# A nanobody against molybdopterin-guanine dinucleotide biosynthesis protein B

The target is molybdopterin-guanine dinucleotide biosynthesis protein B from Aquificota.

Target sequence: MDIPVICIVGAHNSGKTTFITKLISLLKSEGYKITAVKHDPKGKAVTDTPGKDSFKMYQAGADQVILASPDKITSYIRPEKNYTPEYIIENLIVGDPDLIILEGFKWFDGIDKYEVIRKEEKRDLLLKDSPDLKGVITDYYGFNPSFDINDPVQFMEYLKREYLR

Starting nanobody, numbered sequentially along the chain: QWQLVESGGGLVQAGGSLRLSCTASGFTLSTYYNGWYRQTAGNEREWVAFITLRGNTYYADSVKGRFTISRDNAKNTVYLQMNSLKPEDTAVYYCATSNMRYYRGKSWGQGTPVTVSS

Every structure and outcome here comes from computed predictions of the interface, and none from measured binding.

## CDR3 and the target's acidic helix and N-terminus

Q: The binder's K106 forms salt bridges with E86 and E90 on a target helix. What does K106Y do?

A: The predicted effect is strongly negative, so the starting design remains the reference, the best so far. The mutant cannot be placed on the target with confidence, probably because a neutral ring cannot replace a positive charge between two carboxylates.

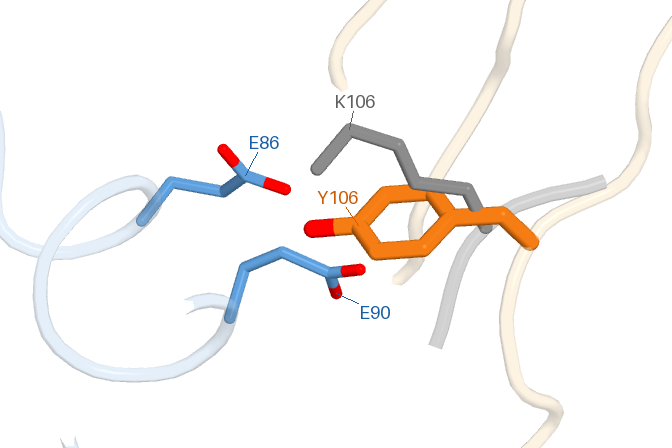
K106Y laid onto the reference pose, with the old side chain gray, the new one orange and target E86 and E90 blue. The close-ups each come from a single predicted structure, whose polar contacts are dashed; the text goes by what most predictions agree on, which may be fewer bonds.

Q: Binder M100 rests against target P85, E86, I89 and I111, while binder R104 pairs with target D2. How do M100D and R104I fare together?

A: Their predicted effect is negative by a wide margin, and no reliable pose emerges. Putting a charge into a mostly hydrophobic patch and removing a salt bridge could each be costly, but this mutant cannot separate them.

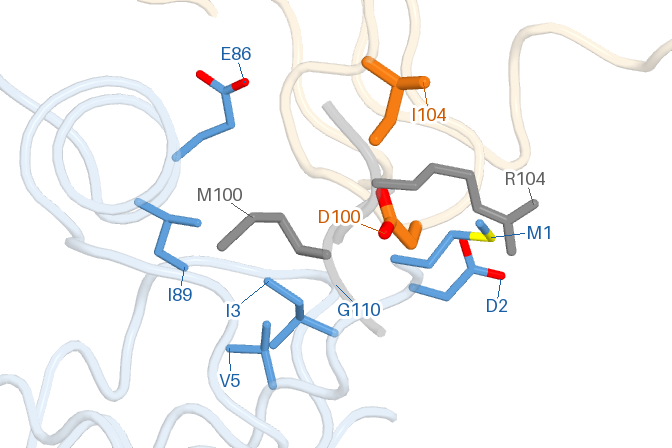
M100D and R104I laid onto the reference pose, near target D2, E86 and I89.

Q: Binder N56 hydrogen-bonds to target D109. Binder Y102 lies against target D2 and P4 and bonds to the backbone of E162. What follows from N56S with Y102R?

A: The predicted effect is positive, and this mutant becomes the reference. S56 only grazes D109. R102 keeps the packing and adds a salt bridge to D2, and its hydrogen bond now goes to the backbone of target Y163. The new charge pair may outweigh the nearness of the target's positive R165, though neither change can be credited alone.

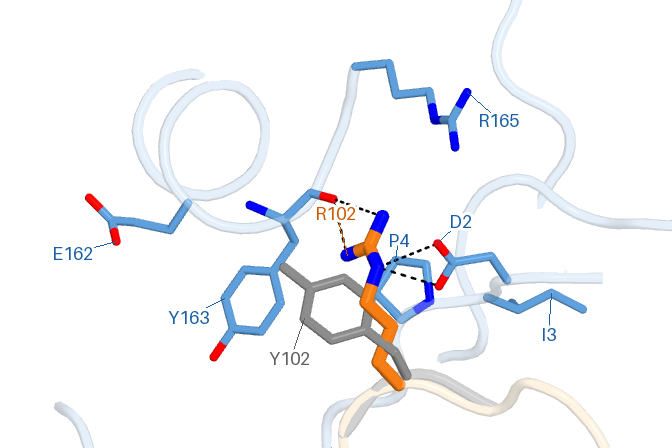
Y102R among target D2, P4, E162, Y163 and R165.

## CDR2 and the base of CDR3

Q: L53, in the binder's CDR2, makes only glancing contact with target D109 and G110. What happens with L53F?

A: A large negative effect is predicted, with no dependable pose. Such slight contacts hardly explain it, although a rigid ring may not fit beside this target loop.

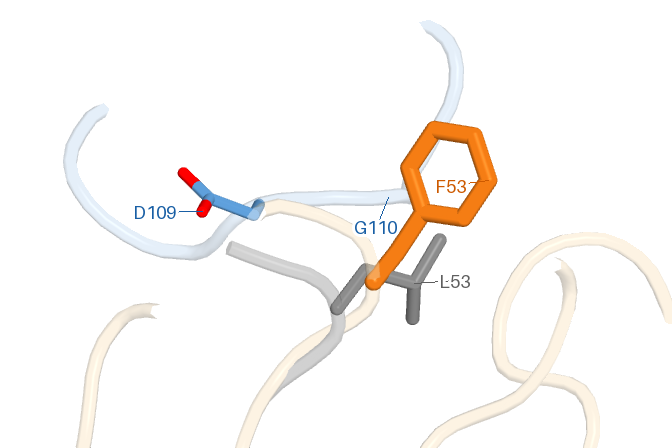
L53F beside target D109 and G110.

Q: In this reference, binder S98 just brushes target E86. How does S98H compare?

A: The predicted effect is sharply negative, and the binder's placement becomes uncertain. Histidine may be too bulky for a spot beside E86, which several other binder residues already surround.

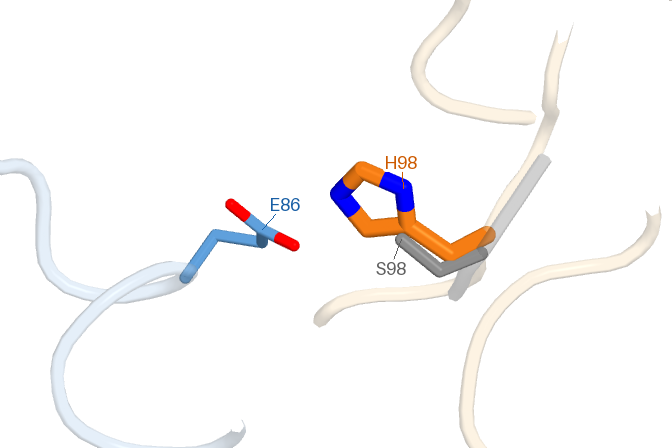
S98H beside target E86.

Q: Binder Y59 scarcely reaches target N82. What comes of Y59K?

A: Here the predicted effect is positive, and K59 joins the reference. Its backbone hydrogen-bonds to N82, while binder R54 loses its salt bridge to target D109. The lysine side chain shows no partner of its own, so the contacts leave the gain largely unexplained.

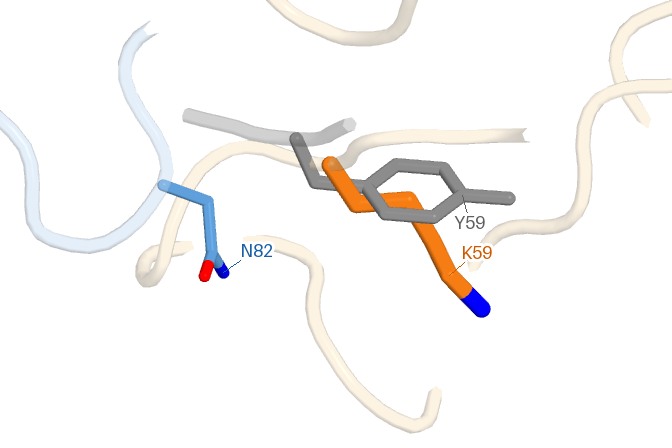
Y59K beside target N82.

## Between the target's helix and its F108 loop

Q: Binder Y33 lies on target F108 and G110 and hydrogen-bonds to the backbone of D109 and G110. Binder M100 still meets target P85, E86, I89 and I111. What do Y33F and M100L do together?

A: The predicted effect is negative, and the pair is set aside. F33 packs along the loop but has no hydroxyl to bond with it, and binder L53 loses a backbone bond to D109. L100 touches E86, F108 and I111. The missing hydrogen bonds are a plausible cost, but this mutant alone cannot assign the blame.

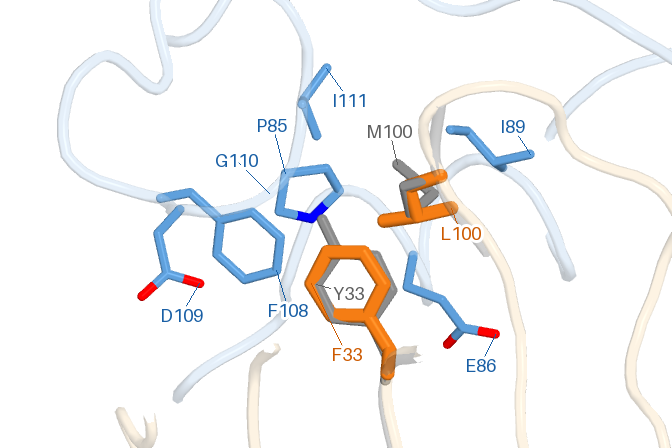
Y33F and M100L with target P85, E86, I89 and F108 through I111.

Q: Binder L53 now bonds through its backbone to target D109 and leans on G110. What about L53H?

A: The effect is predicted to be strongly negative, with no convincing arrangement of the complex. Both a polar and a nonpolar ring fare badly here, which suggests that shape matters more than polarity.

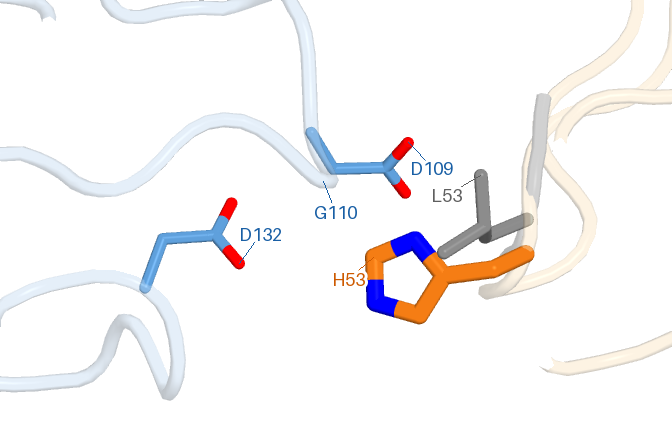
L53H with target D109, G110 and D132.

Q: In the current reference, binder S98 hydrogen-bonds to target E86. Where does S98V lead?

A: It leads to a negative predicted effect. V98 touches E86 without bonding to it, and binder M100 loses contact with target I89, although binder R54 regains its bridge to target D109. Taken with S98H, this points to a preference for a small hydrogen-bond donor beside the carboxylate.

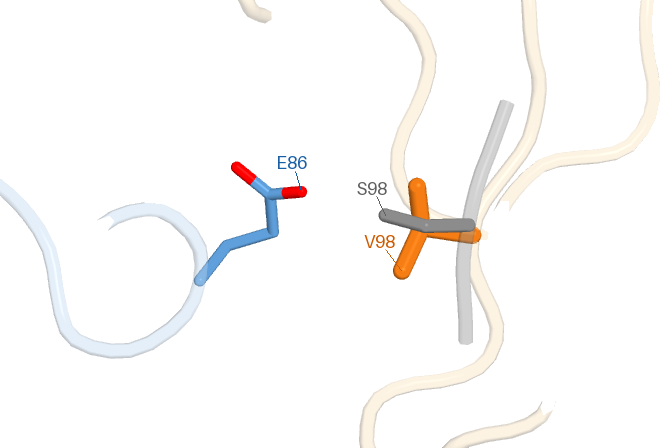
S98V beside target E86.

Q: Binder M100 spans target P85, E86, I89 and I111. What does M100L do by itself?

A: Its predicted effect is positive, and L100 is carried forward. Leucine touches the same residues, so the contacts offer no explanation; perhaps its less flexible side chain fills the patch at a lower entropic cost. The earlier double mutant differs from this one only by Y33F, which now implicates the loss of that hydroxyl.

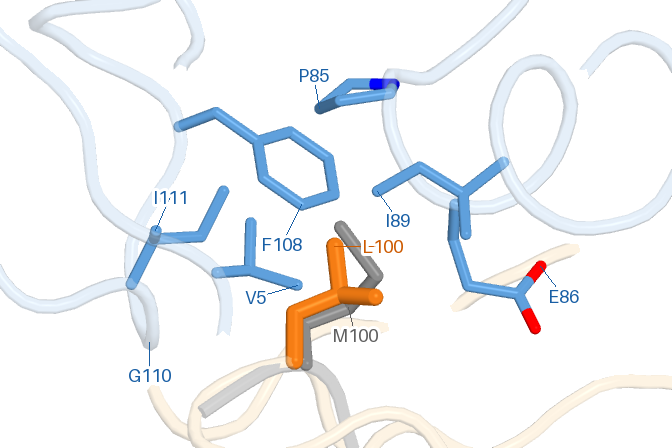
M100L among target V5, P85, E86, I89, F108, G110 and I111.

## The target's aspartates and N-terminal strand

Q: Binder R54 contacts target D109 and P131 and forms a salt bridge with D132. Binder R102 pairs with target D2, touches P4 and bonds to the Y163 backbone. What is the result of R54S with R102Y?

A: The predicted effect is large and negative. S54 hydrogen-bonds to D109 but reaches neither P131 nor D132. Y102 lies against D2 and P4 and bonds to the backbone of target E162. Losing the salt bridges to D132 and D2 is the likely cost, with each change's share unknown.

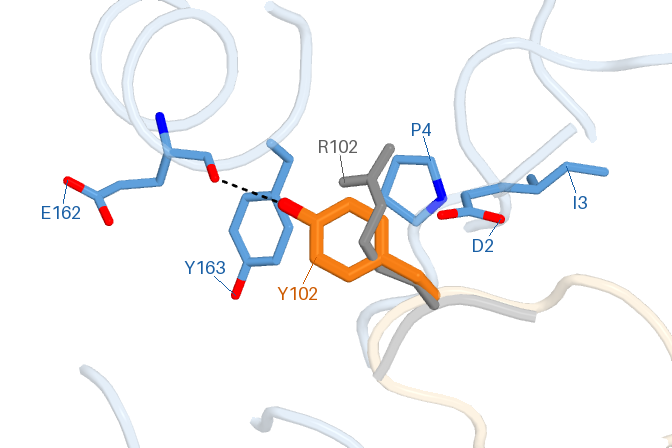
R102Y with target D2, I3, P4, E162 and Y163.

Q: Binder R101 pairs its backbone with that of target V5, and its side chain forms a salt bridge with target D112. How does R101F fare?

A: It has a strongly negative predicted effect. F101 keeps the backbone bond but loses D112, and other contacts slip, including that of binder L100 with target P85. Backbone pairing apparently does not make up for the missing charge.

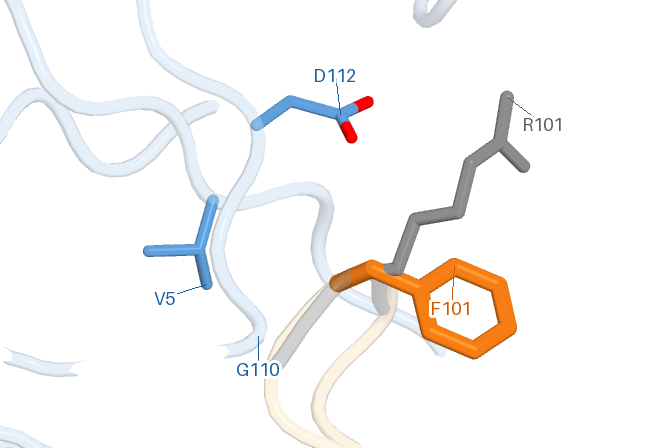
R101F with target V5, G110 and D112.

## Around the target's hydrophobic patch

Q: Binder G55 lightly touches target D109, and binder L100 sits on target P85, E86, I89 and I111. What happens with G55H and L100M?

A: Together they have a negative predicted effect. H55 finds no lasting partner and M100 covers the same patch, while binder Y33 and L53 lose, respectively, a hydrogen bond and a packing contact with target G110. The return to methionine could account for the decline, so the role of G55H stays open.

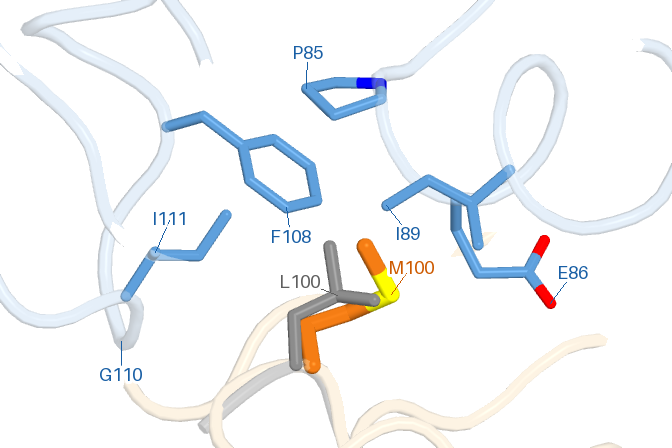
L100M with target P85, E86, I89, F108, G110 and I111.

Q: Binder Y33 holds the target loop from F108 to G110 through both packing and hydrogen bonds. What does Y33N do?

A: The predicted effect is heavily negative. N33 hardly reaches target D109, and binder L53 and R54 lose their backbone bonds to that residue, although binder S56 gains a bond to it. Asparagine is probably too short to do the work of either the ring or its hydroxyl.

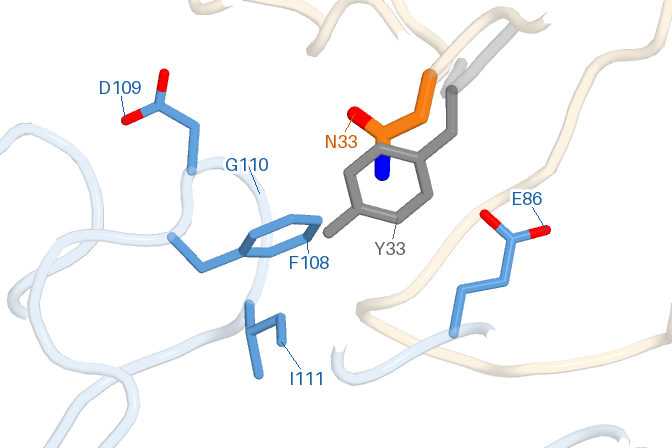
Y33N with target E86 and F108 through I111.

Q: Binder L100 nestles among target P85, E86, I89 and I111. How does L100Y compare?

A: A strongly negative effect is predicted, and the mutant has no trustworthy pose. A patch that accepts methionine and favors leucine may lack room for a wide ring with a polar tip.

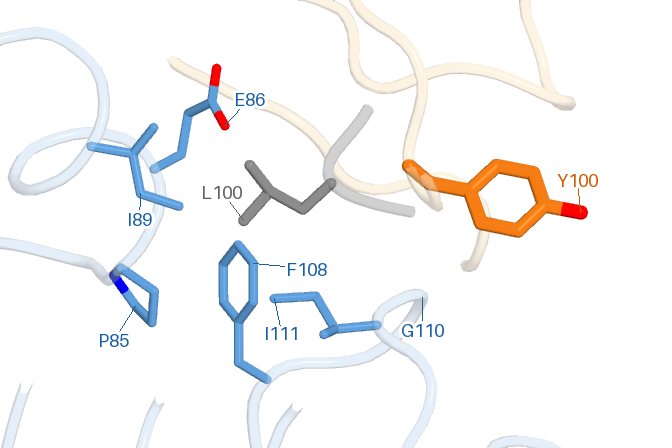
L100Y with target P85, E86, I89, F108, G110 and I111.

Q: Binder Y33 covers target F108 and G110 and bonds to that loop's backbone. What follows from Y33S?

A: The predicted effect is again large and negative. S33 makes no stable contact with the target, and binder L100 trades target P85 for F108. Since serine also carries a hydroxyl, the group seems useful only when a ring holds it out to the loop.

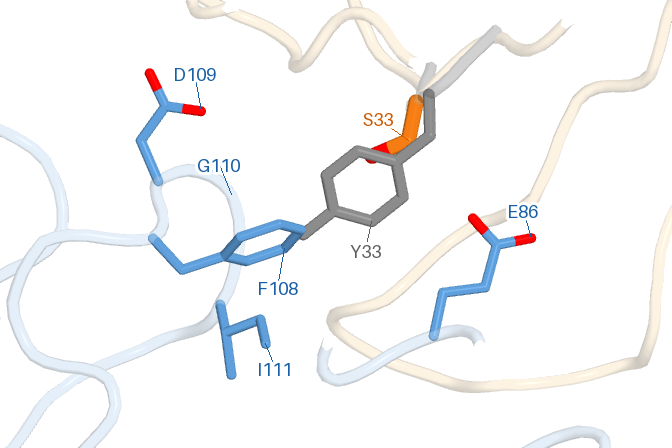
Y33S with target E86 and F108 through I111.

## The contacts at target D132 and E90

Q: Binder R54 touches target D109 and P131 and pairs with D132. Binder Y103 rests on target M1, I89 and E90 and bonds backbone to backbone with I3. What do R54Q and Y103N do?

A: Their predicted effect is strongly negative, leaving the pose unresolved. Glutamine lacks the charge to pair with D132, and asparagine lacks tyrosine's broad packing surface. Either loss, or both, may be responsible.

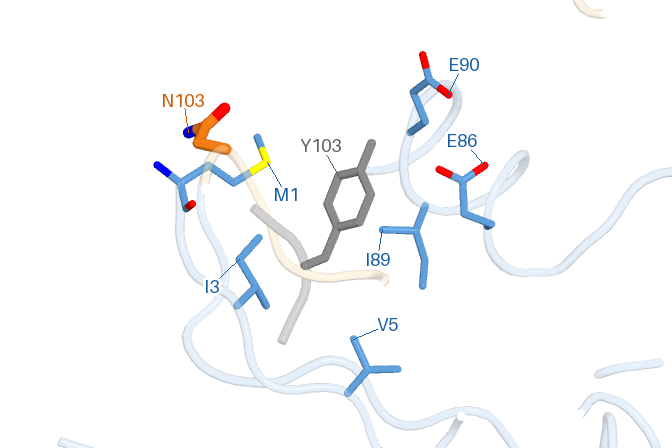
Y103N laid onto the reference pose, with target M1, I3, V5, E86, I89 and E90.

Q: Binder K106 bridges target E86 and E90 and also lies against E90. What comes of K106L?

A: The predicted effect is negative, and by a long way. L106 still touches E90, but both salt bridges are gone. New hydrogen bonds from binder Y37 to E86 and binder Y103 to E90 do not compensate. As with K106Y, the missing positive charge is the likeliest reason.

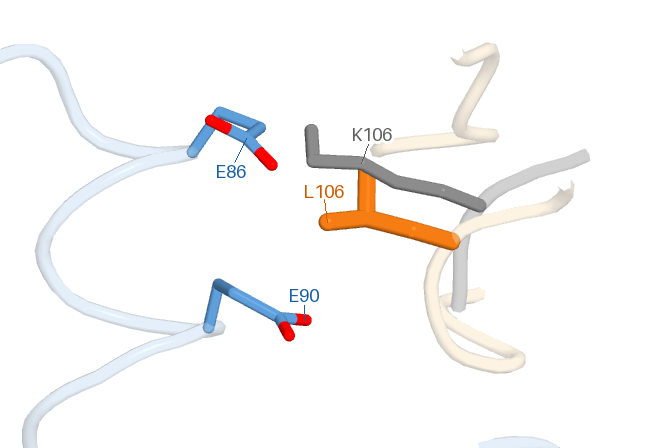
K106L beside target E86 and E90.

## The whole interface

The best design overall carries N56S, Y59K, M100L and Y102R, and their combined predicted effect relative to the start is strongly positive.

Final sequence: QWQLVESGGGLVQAGGSLRLSCTASGFTLSTYYNGWYRQTAGNEREWVAFITLRGSTYKADSVKGRFTISRDNAKNTVYLQMNSLKPEDTAVYYCATSNLRRYRGKSWGQGTPVTVSS

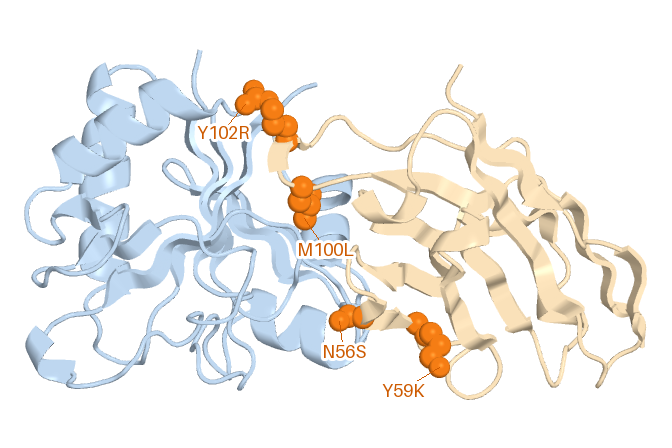
The final complex, with the target pale blue, the binder pale orange and the side chains that differ from the start as orange spheres.

The predictions favor a binder that meets this target's acidic residues with positive charges. Binder K106 at target E86 and E90, and binder R101 at target D112, have the clearest support. Arginines at binder positions 54 and 102, facing target D132 and D2, also appear useful, though that evidence comes from paired changes. Lysine is favored over tyrosine at binder position 59 for reasons that remain unclear.

Among these charges, the predictions favor closely fitted side chains on the binder: tyrosine at 33 to cover and hydrogen-bond to the target's F108 loop, leucine at 100 for the hydrophobic patch, leucine at 53, and a small serine at 98. In the modelled complex, binder R101 and Y103 also pair their backbones with the target's N-terminal strand, while Y103 packs against the helix.

The changes to avoid, by these predictions, are neutral replacements at binder positions 101 and 106, rings at 53, 98 or 100, and any change that takes away the ring at 33 or the hydroxyl at 33 or 98.